The binder covers a surface of strands and loops on a member of the glyoxalase/bleomycin resistance protein/dihydroxybiphenyl dioxygenase family, pairing its own second strand with the target's first.

Target: MPYTHIAITTTPAKFEETVAFYKKAIAPLGYSETANYGTVVGFGIDGKNDFWIFSKETMTFSEGPGFHFAFLAKDKKAVAAFHEAGLATGGKDQGPPGPRPKFGPKYYGAFVIDPMGNNVEVTSYDADQE

Starting 85-residue minibinder: QLRLRFHVNAGNEAPGSYQPIYLQFNDDPNIYLKIELFRRKDDPDKLYVRLSFTRDGESHTKLYVLDSPEEVLDAVEEFLDEYAQ

Predicted structure:
């Protein structure tokens, strides 16, 4: 069943730093922050906001399981730019830009842990860019 | 769309609060799935997953007790097949 949007949650204490992380990290993919309602922020490309962050007043941060999600990049340069920007904005390195043959011959991706502990992947599948 | 793909991490082994994520459908904020993951101190080998599907104010909730994170997407698919159309 196809979903059209992903919304992640943060604690109030981590909301600003998490928003700041994504403002920089996914900008190389063409994303911008196009909606801001104080405790809810939306990101999108060309007016379609498909990635949202909201602060959850009742949520407490724990070392529990995080989520994994991936964004598509148009080329290898955008993958590398994501990784550099993510590390510069408080993300933790989880995998440098590069091919990973176990995910297929066209795969080129990078991984950064966001301030909430989510494993964020950015991937390009364009074989002409290998 | 393939612009944004969702998976579940292996998770850590420590007990934790729910860490919710929401998937929305049909560009409609009234149609969504809430996914909450946690591990319990008294049952650390199990991954607890609470799934809640809401459509126009009506919600269905089910708790799954899984052996591994790899099972979460199968549970989500089963849950949506049962409670979403």

All structures and binding effects here are computed, and none is measured. Each design makes substitutions in the template, the best binder so far.

## Design 1

What happens with R5L in the binder's first strand and I21Y and Y22Q in its second?

Prediction: The modelled interaction gets much weaker. Binder Arg5 had formed a salt bridge with target Glu121, Ile21 had nestled among target Ile6, Ile8 and Phe67, and Tyr22 had rested on target Thr9. The variant cannot be placed reliably, so the cause remains unclear.

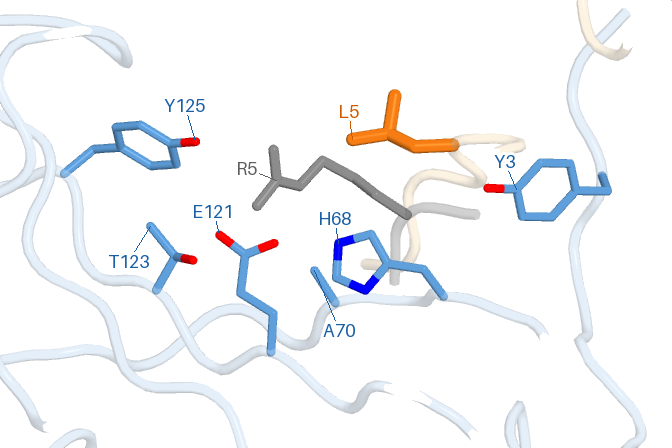
R5L is overlaid on the template's pose near target Glu121, with the old side chain gray, the new orange and target residues blue. Here and below, any dashes link polar atoms that lie close in one sampled model; the text follows the consensus of the predictions, so the two can differ.

## Design 2

How does Q19Y, in the second strand, fare?

Prediction: Computed affinity rises, making this the template. Binder Tyr19 gives up glutamine's hydrogen bond to the target's Met116 backbone, keeps target Met59 and Phe67, and adds Phe61 and Gly66. A broad ring probably suits this largely nonpolar loop.

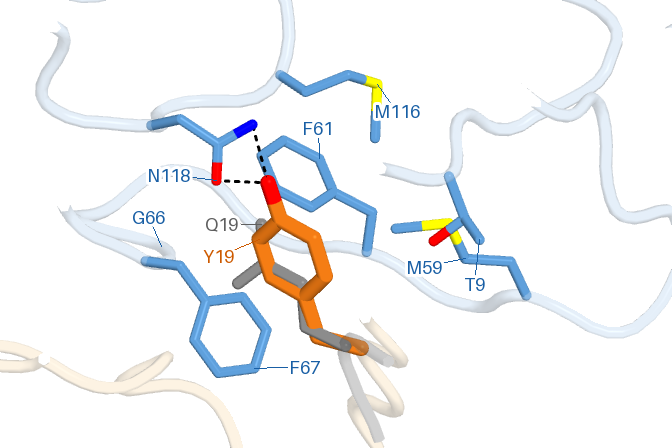
Q19Y is shown with target Met59, Phe61, Gly66 and Phe67.

## Design 3

What does the loop substitution N9S do?

Prediction: It is computed to be unfavorable. Binder Asn9 lay against target His68, whereas serine only grazes target Gly66, suggesting that it is too short.

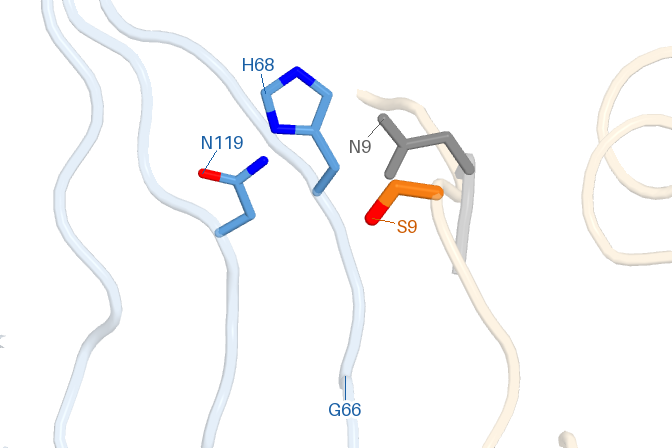
N9S appears beside target Gly66, His68 and Asn119.

## Design 4

What follows from A14T and N26G in loops, plus L37R in the third strand?

Prediction: Modelled affinity falls. Binder Thr14 meets target Ser62, and Gly26 hydrogen-bonds to target Thr4. Binder Arg37 keeps leucine's contact with target Phe67 and bonds to the neighboring backbone, but binder Arg3 loses contacts elsewhere. Placing a charge on a nonpolar patch may cost more than the new bonds return.

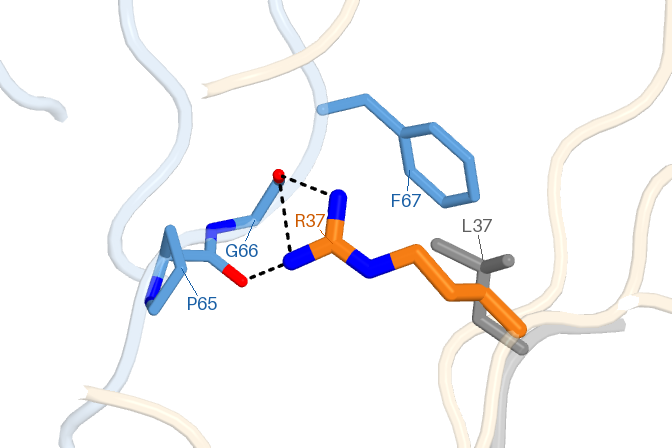
L37R is drawn with target Pro65, Gly66 and Phe67.

## Design 5

How do the loop substitutions L2S and N9Q combine with P20E in the second strand?

Prediction: The design is more likely to bind, by the model, and becomes the template. Binder Glu20 forms a salt bridge with target Lys56, which proline cannot do. Binder Gln9 retains target His68 and adds hydrogen bonds to Gly66 and Asn119, while binder position 2 stays peripheral. Either polar gain could contribute.

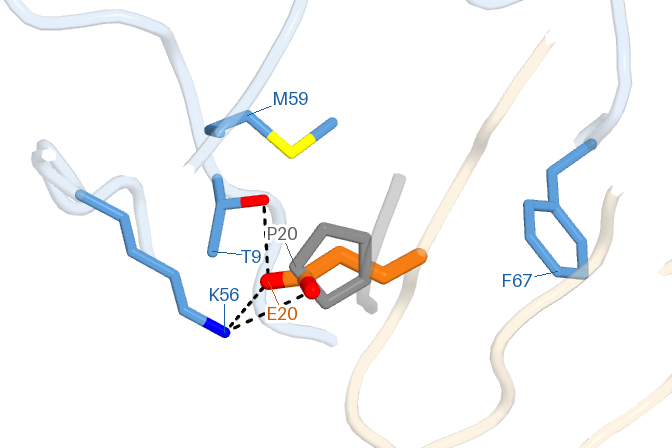
P20E is shown among target Thr9, Lys56 and Met59.

## Design 6

What about L4I, just before the first strand, with F6L inside it?

Prediction: The modelled interaction gets stronger, and both are carried forward. Binder Ile4 keeps leucine's contacts with target Ile6, Asp50 and Phe71 and adds Phe51 and Phe69, apparently fitting this hydrophobic pocket more fully. Binder Leu6 loses the ring's packing against target Tyr3 and Phe67, while binder Ser2 now pairs with that tyrosine's backbone. Neither substitution can be credited alone.

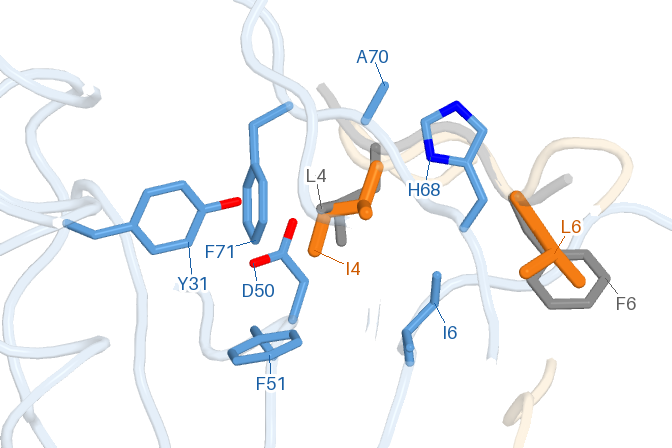
L4I and F6L appear with target Ile6, Asp50, Phe51 and Phe71.

## Design 7

How does the model respond to I4H?

Prediction: Expected affinity falls. Binder His4 hydrogen-bonds to the target's Asp50 backbone but loses Phe51 and Phe69. A polar ring seems a poor trade for isoleucine's hydrocarbon.

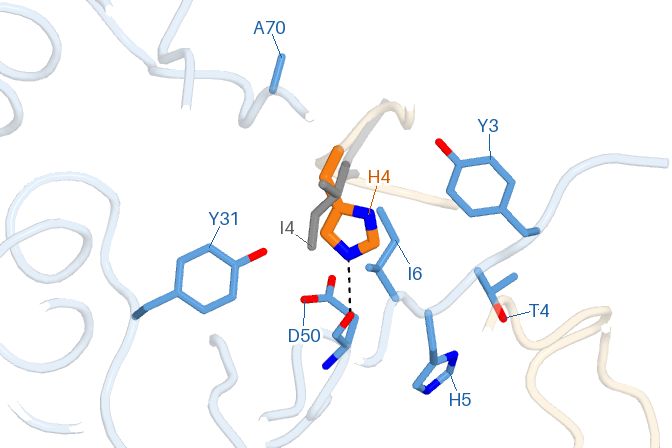
I4H is shown near target Tyr3, His5, Ile6 and Asp50.

## Design 8

What comes of the loop substitutions I4D and N26L?

Prediction: Binding becomes far less likely, by the model. Binder Asp4 leaves the pocket and merely brushes target Tyr3, while binder position 26 stays marginal. Aspartate is the likelier cause, since occupying the pocket would bury a negative charge beside target Asp50.

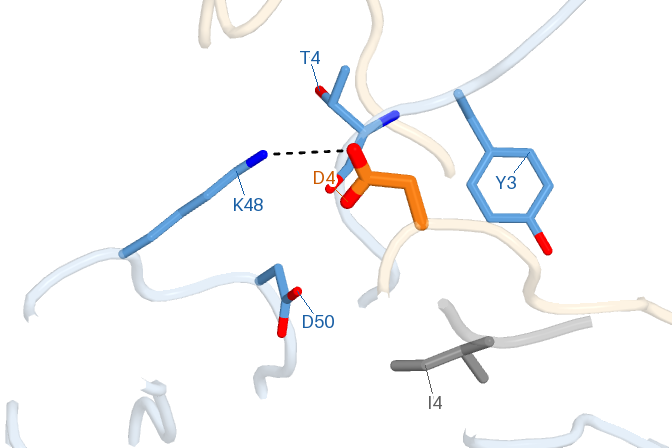
I4D appears near target Tyr3 and Asp50, with the old binder overlaid on the new pose.

## Design 9

What if the second and third strands receive L23R and I35E?

Prediction: The pair is computed to be strongly unfavorable. Binder Arg23 keeps target Tyr3 but loses Ile6, and binder Glu35 scarcely reaches target Phe67, where isoleucine had rested. These nonpolar surfaces probably offer charges little in exchange for shedding water.

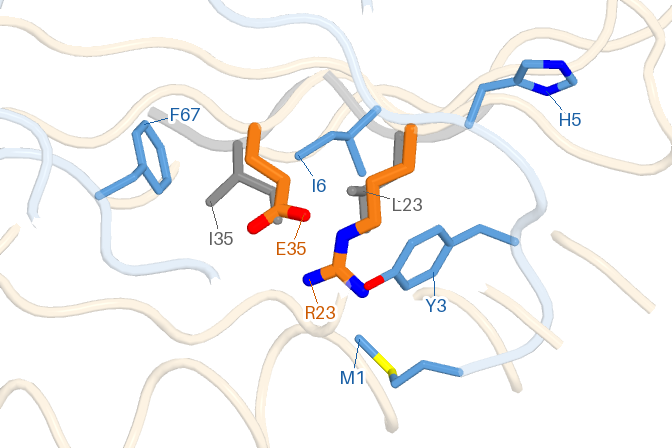
L23R and I35E are drawn with target Tyr3, Ile6 and Phe67.

## Design 10

What is the effect of V76I in the helix?

Prediction: Computed affinity is about level, and the template keeps valine. Neither side chain touches the target consistently, so the extra carbon presumably matters little.

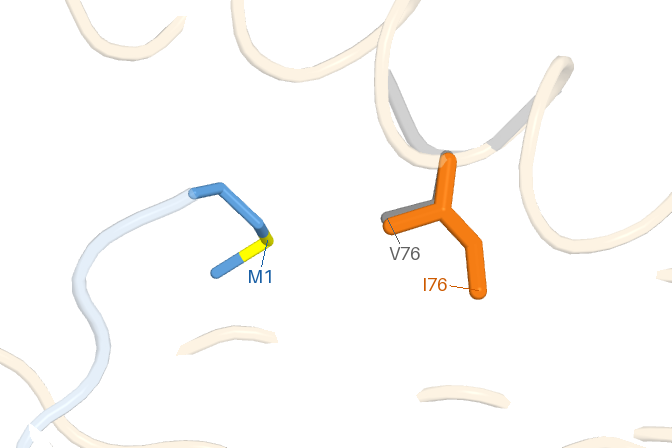
V76I is shown with target Met1.

## Design 11

How does E13Q in a loop fare with Q24D and F25S in the second strand?

Prediction: Modelled affinity falls steeply. Binder Phe25 had covered target Met1, Pro2 and Tyr3, packing that serine loses. Binder Asp24 preserves the strand pairing and Gln13 gains contact with target Pro65, so the missing hydrophobic bulk is a plausible cause.

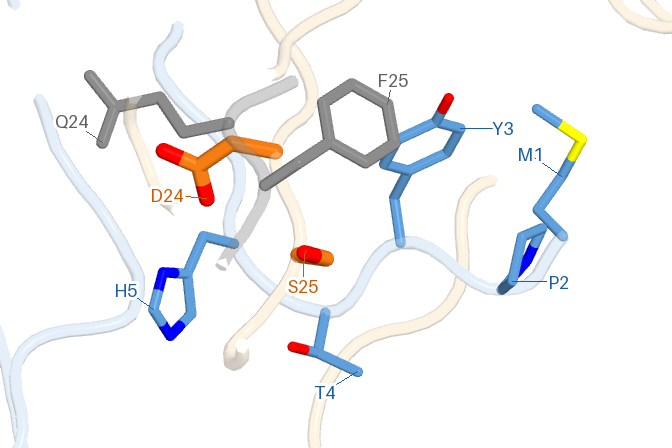
Q24D and F25S appear along target Met1 through His5.

## Design 12

And F25L by itself?

Prediction: The modelled interaction is essentially unchanged, and the template stands. Binder Leu25 lets go of target Met1 and Pro2 but holds Tyr3. Nonpolar contact with that tyrosine may be enough.

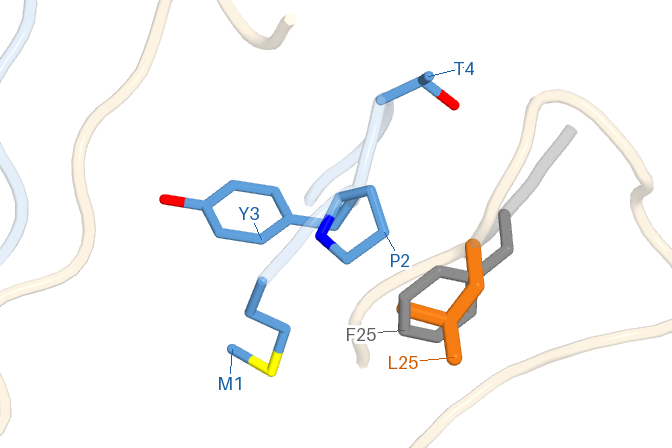
F25L is shown beside target Met1, Pro2 and Tyr3.

## Design 13

What happens when I4M joins S17H in the second strand?

Prediction: The design is much less likely to bind, by the model. Binder His17 settles against target Ser62, but binder Met4 loses target Phe69 and the hydrogen bond to Tyr3, and binder Ser2 comes unpaired. Shape may matter as much as hydrophobicity in the pocket, although histidine could share the blame.

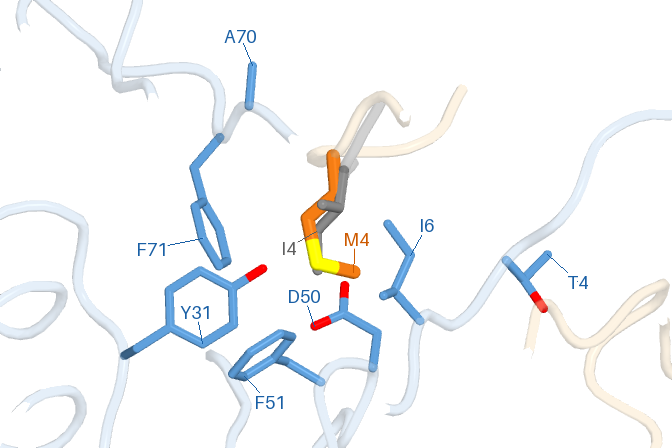
I4M is drawn among target Ile6, Asp50, Phe51 and Phe71.

## Design 14

Where do Y19Q and Q24F, both in the second strand, lead?

Prediction: Together they are computed to be roughly neutral, and neither is kept. Binder Gln19 loses tyrosine's hydrogen bonds to the target backbone at Glu63 and Gly64, while binder Phe24 adds contact with target Phe54. A loss and a gain may cancel.

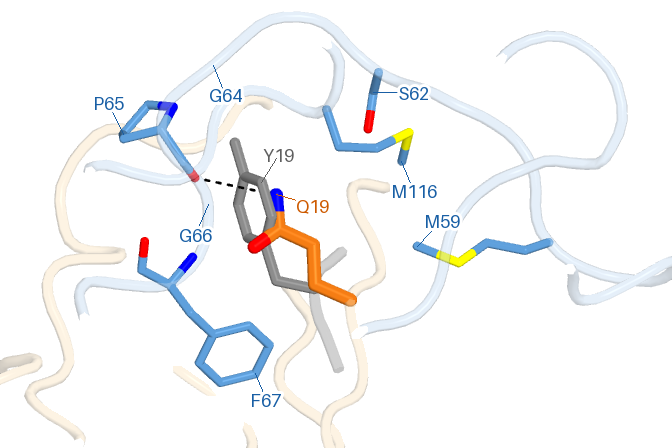
Y19Q appears with target Ser62, Gly64, Pro65, Gly66 and Phe67.

## Design 15

What do the charge reversals E13K and K41E, both in loops, bring?

Prediction: Expected affinity rises, and both enter the template. Binder Glu13 only skimmed target Pro65, and neither new residue has a lasting target contact, so direct contacts do not explain the result. Nearby, binder Ala10, Gly11 and Asn12 gain hydrogen bonds to the target backbone at Gly66, Pro65 and Glu63, perhaps because the loop settles differently.

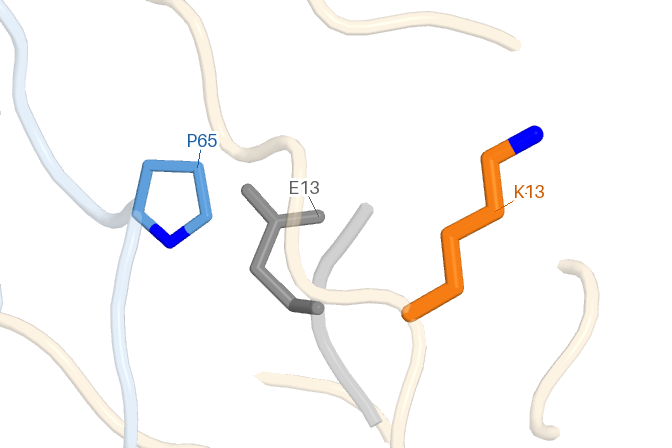
E13K is shown with target Pro65.

## Design 16

How does I4P compare with the template?

Prediction: The modelled interaction becomes far weaker. Binder Pro4 retains target Ile6, Phe51 and Phe71 but loses Asp50, Phe69 and the hydrogen bond to Tyr3. Proline's rigid ring and lack of an amide hydrogen probably disturb both packing and backbone bonding.

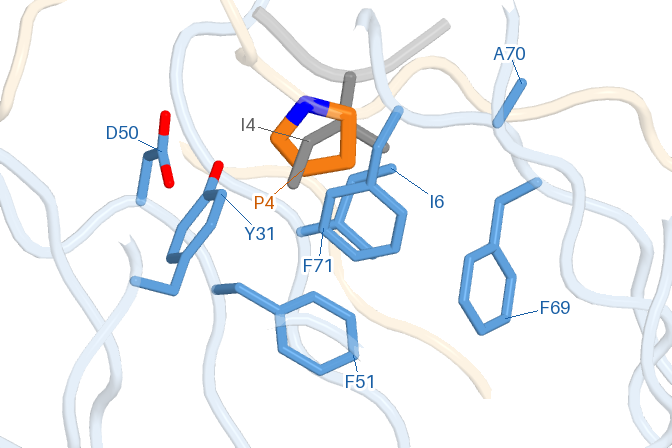
I4P is drawn among target Ile6, Phe51, Phe69 and Phe71.

## What this target wants

Design 15 is the best overall, with predicted affinity far above the start. It carries L2S, L4I, F6L, N9Q, E13K, Q19Y, P20E and K41E.

Its sequence: QSRIRLHVQAGNKAPGSYYEIYLQFNDDPNIYLKIELFRREDDPDKLYVRLSFTRDGESHTKLYVLDSPEEVLDAVEEFLDEYAQ

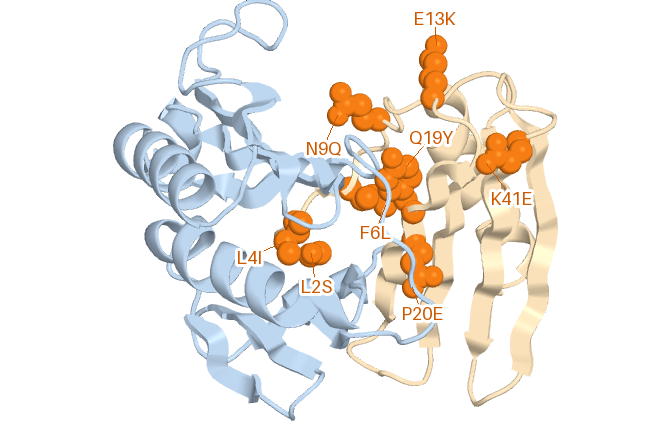
The final complex shows the target in pale blue and the binder in pale orange, with substituted side chains as orange spheres.

The predictions favor backbone pairing, as at binder positions 5, 7, 22 and 24, supported by well-fitted nonpolar side chains. Binder position 4 does best with isoleucine, reaching target Ile6, Phe51, Phe69 and Phe71. Binder positions 21, 23, 35 and 37 appear best left aliphatic, though they change only in combinations, and position 25 accepts phenylalanine or leucine.

Around that core, the model favors a binder with tyrosine at 19 and an amide longer than serine at 9, and glutamate at 20 plausibly complements target Lys56. It disfavors histidine or proline at binder position 4, and designs that put charged or small polar residues on the target's hydrophobic patches, even when new hydrogen bonds form.